# Swapping side chains on a nanobody

The target is a putative pterin-4-alpha-carbinolamine dehydratase from Limnohabitans.

Target sequence: MRAEKLNAAQIQEAVAKLDAWTLDTDTNTIEKTWTFDSFPTAMAFFAQAGALAERLDHHPEFLSTYTRMRVRLWTHDVNGLTHLDFELATAIDHLVATEFSQRVRSTEPPCA

Starting nanobody, numbered sequentially: EVQLVESGGGLVQPGRSLTLSCAASGFTFRINTMGWYRQAPGKQRELVAAIIDGITLYADSVKGRFTISRDNAKNSIYLQMNSLRPEDTALYYCAAYVFTSSGFDQYWGQGTQVTVSS

In silico complex, binder last:
């Protein structure tokens, strides 16, 4: 079954339940940025988050700048957000809270 | 509606083992992220272990001692806690992140107390 596009009210409620993910209403995307303690840590995060995304068959946009990693999520098929985006966001947050809990220096809001 | 019920807590001596259970209802179990959290007195709640579609994740403080597992036939997750230490004393909560007809939310059980003391 194809995932259904969420409406604005559903999106607002779902984003409010996430930890520091932000919504871009112009692009219908959610995103979060972490700054890790080193470049090797950022690369390890990318590899593990990518493996998680592959297991869940839902793939984010990654933007890597040295120790910073931005993850942006949306569902291309519906040009918007679905439950898959929020499931992956939650999975990535759990990955960071376990495997990288002592390796994050900050989380930064995305650029507007 | 979504319900999570923990059980298996108790008072045990250091070095002993306990198994916690969390029975879940009201959602498709196999596709949800679920986990165990704990909160010790005066501390913030912390993630102990998570299970994401077969992938298991553990906090550093419990790696090698605790094992999370899932039994889809029983709609349950478990936490096997071996080599318990006094610092493992906490209220343990089962949690799930799930989309339902009511939207996306994090659901919590009421918790089960684990006390590790001589």

All structures and binding outcomes here are computed, not measured.

## The centre of the interface and CDR3

Q: Does D53N + Y97H make a better or worse predicted binder?

A: A far better one, which becomes the template for further swaps. D53 makes a salt bridge and a backbone hydrogen bond with target R55, whereas N53 only grazes target L56. H97 keeps the tyrosine's contact with target T90 but not H94. The nanobody also shifts, and these thinner contacts do not explain the gain.

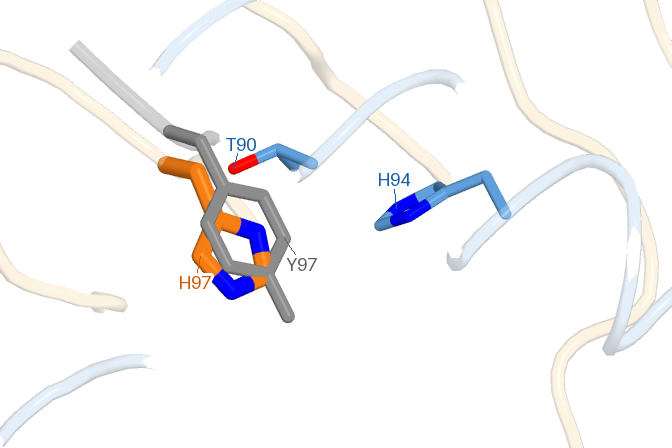
Y97H beside target T90 and H94, with the old side chain gray, the new one orange and target residues blue. These views use one predicted model apiece and draw its polar contacts as dashes; the text counts only contacts that most of the models share.

Q: Is G103R + F104S predicted to make the nanobody stick better?

A: No, far worse, so the template stays. G103 has no stable partner, but F104 lies against target A14, K17, L18 and F86. The variant cannot be placed reliably. Losing a hydrophobic ring is a plausible cause, though the bulky arginine may contribute.

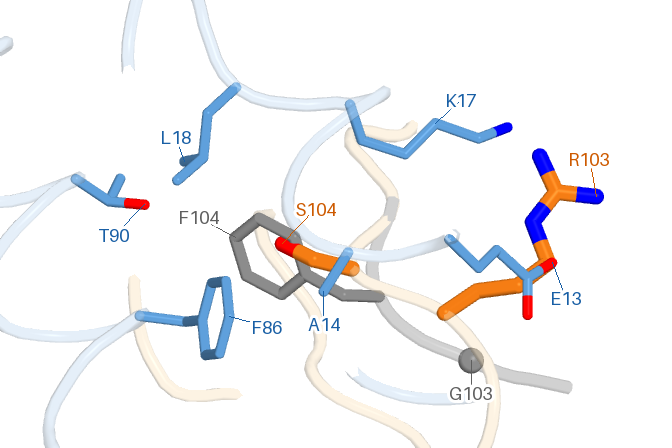
G103R + F104S overlaid on the template's pose, near target A14, K17, L18 and F86.

Q: True or false: H97L + F104W and the template are predicted to bind about equally?

A: False; the variant is far worse, with no dependable binding position. Leucine removes a polar ring beside target T90, and tryptophan may be too large for the site F104 occupies.

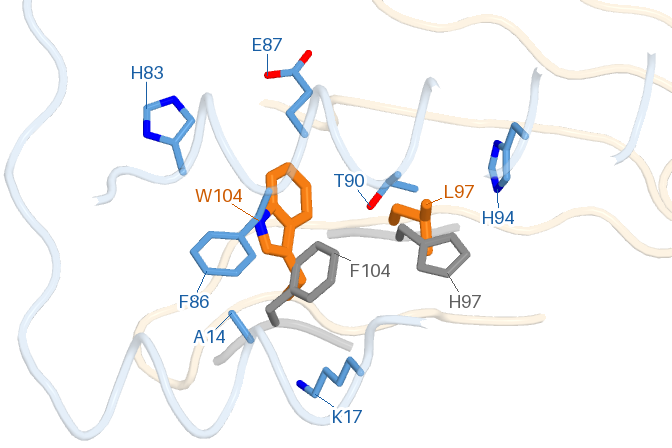
H97L + F104W with target A14, F86, T90 and H94.

Q: Does T33V + F104Y help or hurt modelled binding?

A: It hurts greatly. The nanobody shifts, and V33 touches target T90 as well as H94. Y104 keeps target F86 but trades A14, K17 and L18 for E87, perhaps because its hydroxyl suits that largely nonpolar patch poorly.

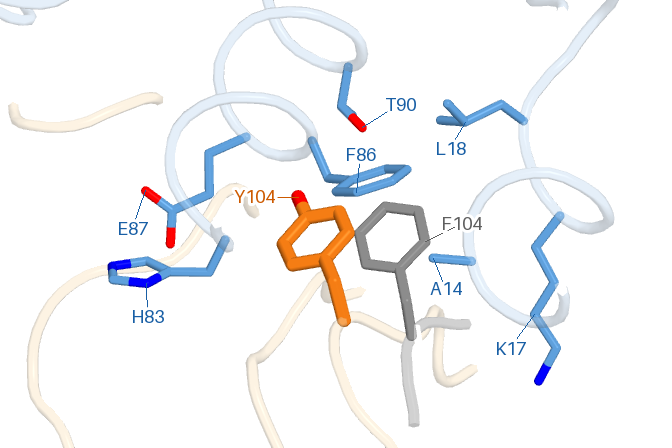
F104Y among target A14, K17, L18, F86 and E87.

Q: Should we expect tighter binding from L57V + D105F?

A: No, predicted binding is far weaker, and the placement is uncertain. In the template, L57 rests on target H94, L95 and T98, while D105 forms a salt bridge with target K17. Valine has less reach, and phenylalanine cannot pair with a charge.

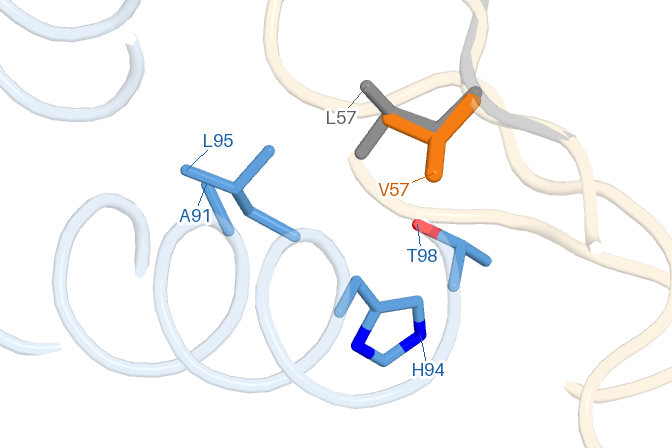
L57V overlaid on the template's pose, near target H94, L95 and T98.

Q: I55E + F104M leaves predicted binding about level. True or false?

A: False; it falls sharply, and no clear pose emerges. Glutamate puts a charge where I55 meets target L52 and R55, while methionine replaces the flat F104 ring with a flexible chain. Either could be costly.

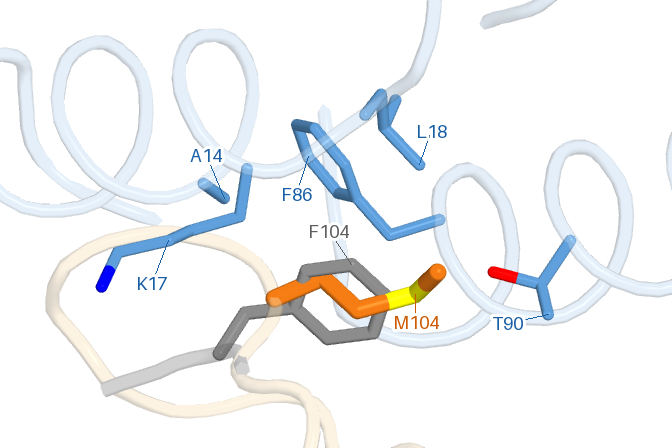
F104M overlaid on the template's pose, near target A14, L18 and F86.

Q: Is the predicted binder better or worse with H97Y + S102Y?

A: Worse. Y97 regains target H94 alongside T90, and Y102 only brushes target E13, as serine does. This hints that histidine suits position 97 better despite touching less, though the second swap prevents a clean comparison.

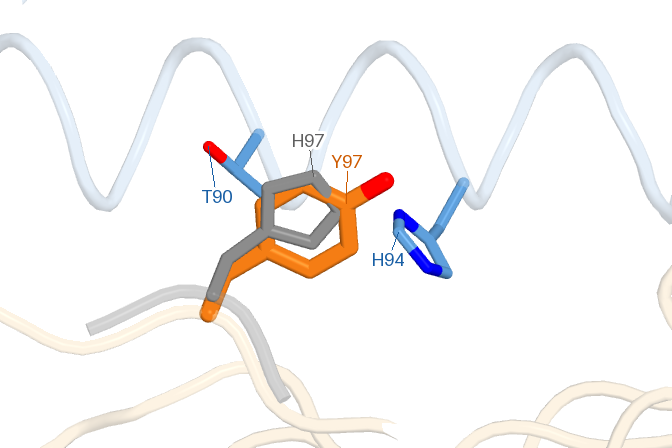
H97Y beside target T90 and H94.

## The flanks around target R55 and F86

Q: Does I55Y + F99W improve the predicted hold on the target?

A: Yes, and this variant becomes the template. The pose shifts, and Y55 adds target A51 to the isoleucine's partners, L52 and R55. W99 keeps target L6, H83 and F86, adds A14 and E87, and hydrogen-bonds to the H83 backbone. Tryptophan offers a broader ring and an NH donor that phenylalanine lacks, but this round alone cannot apportion the credit.

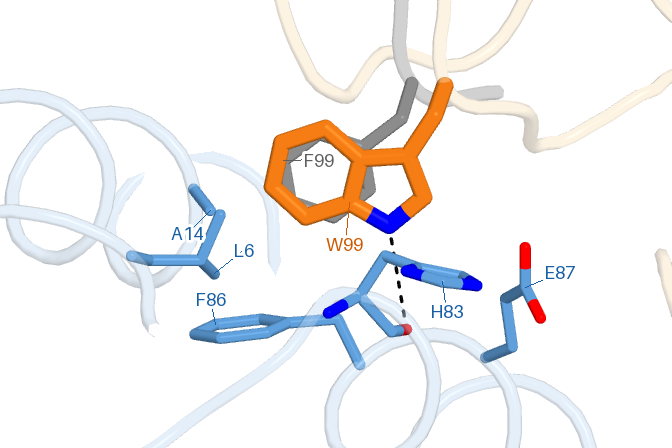
F99W among target L6, A14, H83, F86 and E87.

Q: True or false: A50V + D105P matches the template in predicted binding?

A: False; it is far worse and finds no reliable position. Valine may crowd target H94, against which the small A50 sits. Proline removes the charge that pairs with target K17 and constrains the CDR3 backbone.

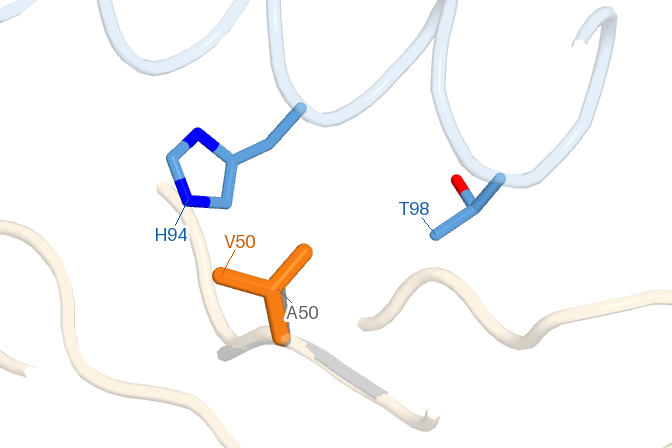
A50V overlaid on the template's pose, near target H94 and T98.

Q: Does R30S + Y55I raise or lower predicted affinity?

A: Neither; it stays comparable, and the template is kept. Position 30 has no lasting target contact in either form, and I55 gives up target A51 while holding L52 and R55. Since undoing the tyrosine seems to cost little, F99W probably supplies most of the earlier gain.

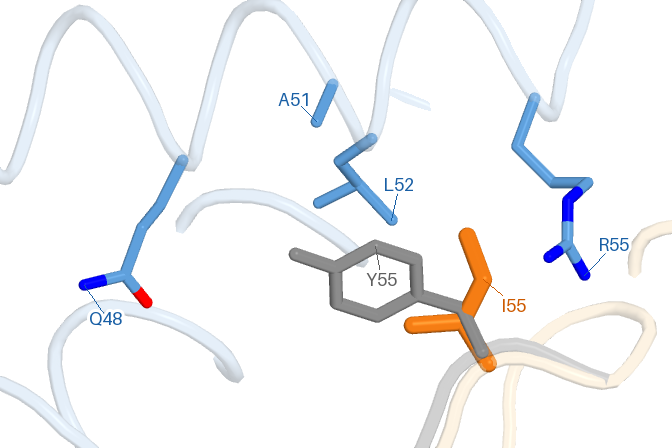
Y55I beside target A51, L52 and R55.

Q: Would I52F + D105Y be expected to strengthen binding?

A: No, it is predicted to weaken it greatly. F52 touches the same target residues as isoleucine, L56 and A91. Y105 loses the salt bridge and scarcely reaches target K17. Elsewhere, W99 loses its hydrogen bond and F104 leaves target F86, suggesting a wider disturbance of CDR3.

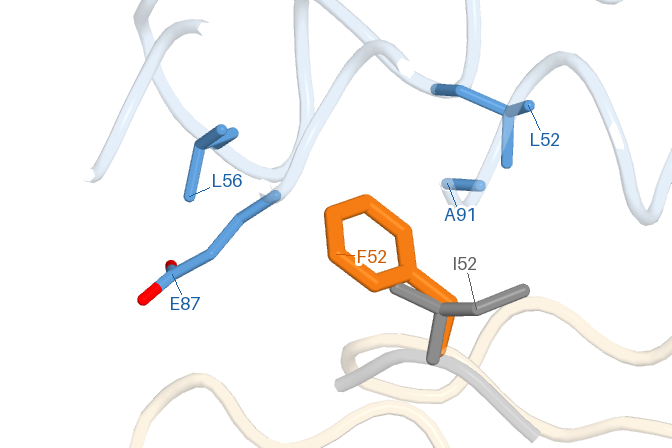
I52F among target L52, L56, E87 and A91.

Q: N53Y + Y55W makes little difference to modelled binding. True or false?

A: False; it is far worse. In the current template, N53 hydrogen-bonds with target R55 through backbone atoms. Y53 instead leans on target R55 and L56 and bonds to E87, while W55 keeps the tyrosine's partners. Binder L47 and I52 gain target A97 and H94 respectively, but T33 loses target T90 and I52 loses target L56. The added bulk may unsettle its neighbours.

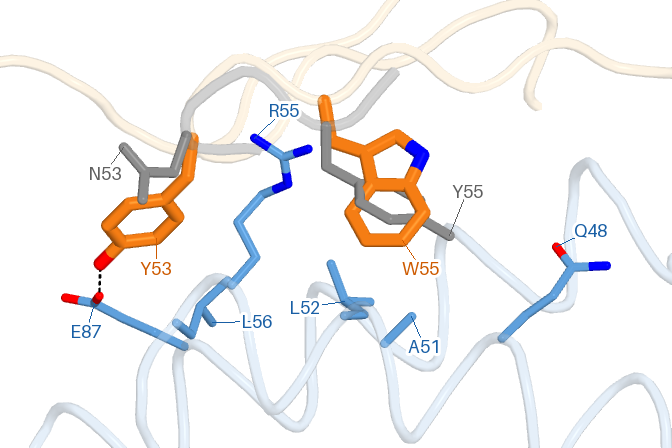
N53Y + Y55W with target A51, L52, R55, L56 and E87.

Q: Does H97M + F104I give a stronger or weaker predicted binder?

A: A much weaker one, without a trustworthy pose. In the template, H97 meets target T90 and F104 covers target A14, L18 and F86. Both replacements are hydrophobic, so greasiness alone seems insufficient, and ring shape may matter.

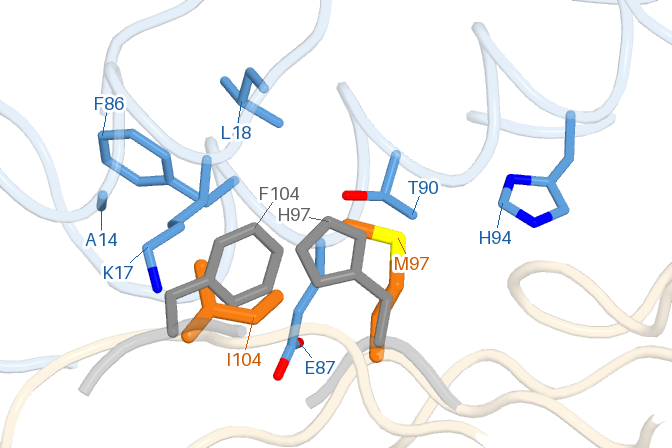
H97M + F104I overlaid on the template's pose, near target A14, L18, F86 and T90.

## CDR2 and the helices it faces

Q: Is L57Q + Y58K predicted to improve binding?

A: No, it makes it far worse, and the placement is unresolved. Glutamine brings a polar amide to the leucine's site on target H94, L95 and T98. Y58 only skims target T98 and E99, so L57Q is the likelier cause, though it is not tested alone.

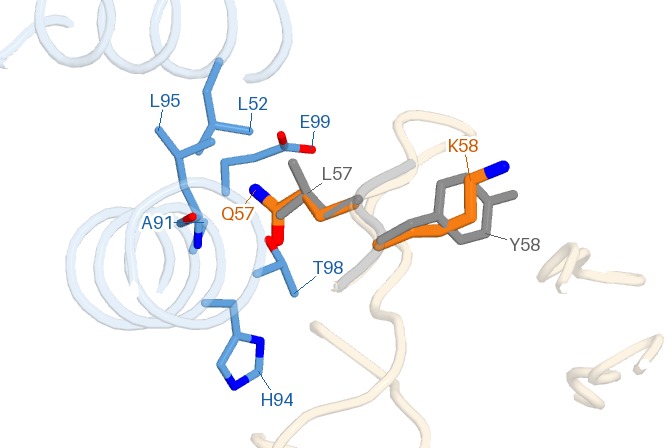
L57Q + Y58K beside target H94, L95, T98 and E99.

Q: True or false: N53F + L57I should bind about as well as the template?

A: False; it is predicted to bind far worse, with no convincing arrangement. Phenylalanine replaces the small polar residue beside target R55, and isoleucine moves the branch point of side chain 57 toward the backbone. Either could spoil a close fit.

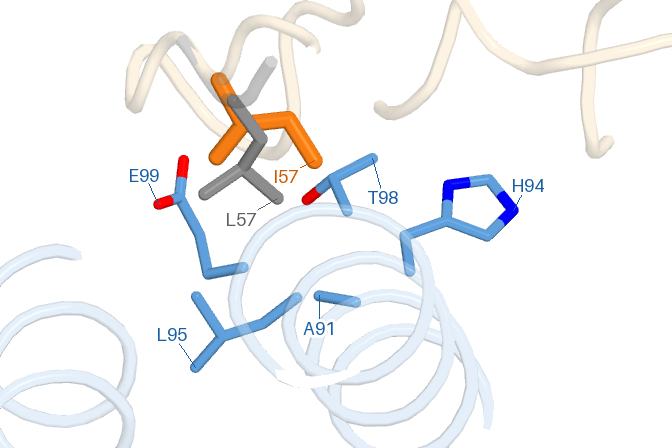
L57I beside target A91, H94, L95 and T98.

Q: Is Y58H + H97E a gain or a loss for computed binding?

A: A large loss, leaving the pose in doubt. Y58 has only glancing contacts, so suspicion falls on glutamate, which may bury a charge where H97 meets target T90.

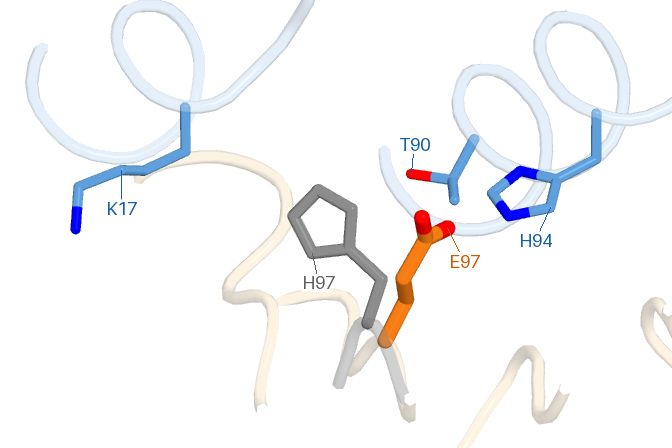
H97E overlaid on the template's pose, near target K17, T90 and H94.

Q: Does N53W + Y55D make the modelled nanobody stick better?

A: No, predicted binding is worse. D55 loses target A51 but gains a salt bridge with R55, and binder N32 gains a hydrogen bond to target E87. These additions apparently do not offset the losses: W53 rests on target L56 without the asparagine's hydrogen bonds, and T33 and I52 again part from target T90 and L56.

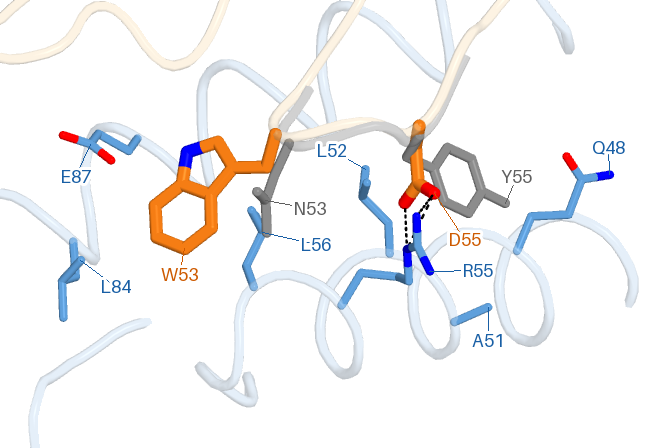
N53W + Y55D with target L52, R55, L56 and E87.

## The whole interface

The best design carries D53N + I55Y + Y97H + F99W and is predicted to bind far better than the start, with a confidently modelled interface.

Final sequence: EVQLVESGGGLVQPGRSLTLSCAASGFTFRINTMGWYRQAPGKQRELVAAIINGYTLYADSVKGRFTISRDNAKNSIYLQMNSLRPEDTALYYCAAHVWTSSGFDQYWGQGTQVTVSS

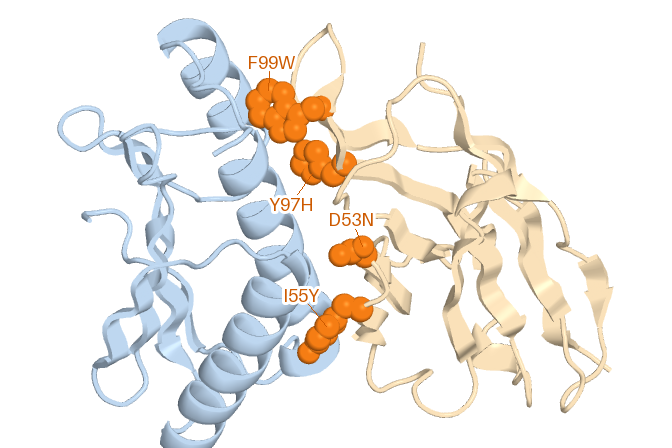
The final complex, with the target pale blue, the binder pale orange and side chains that differ from the start as orange spheres.

In CDR3, the predictions favor tryptophan at 99 against target H83 and F86, phenylalanine at 104 over target A14, L18 and F86, histidine at 97 on target T90, and aspartate at 105 paired with target K17. Around target H94, they favor keeping binder T33, L47, the small A50, the hydrogen-bonding Y37 and leucine at 57. Near target R55 and L56, they favor isoleucine at 52 and asparagine at 53, while 55 accepts tyrosine or isoleucine.

They argue against replacing F104, L57 or D105, and against large aromatics at 53. Because every round pairs its swaps, these preferences for single positions remain inferences.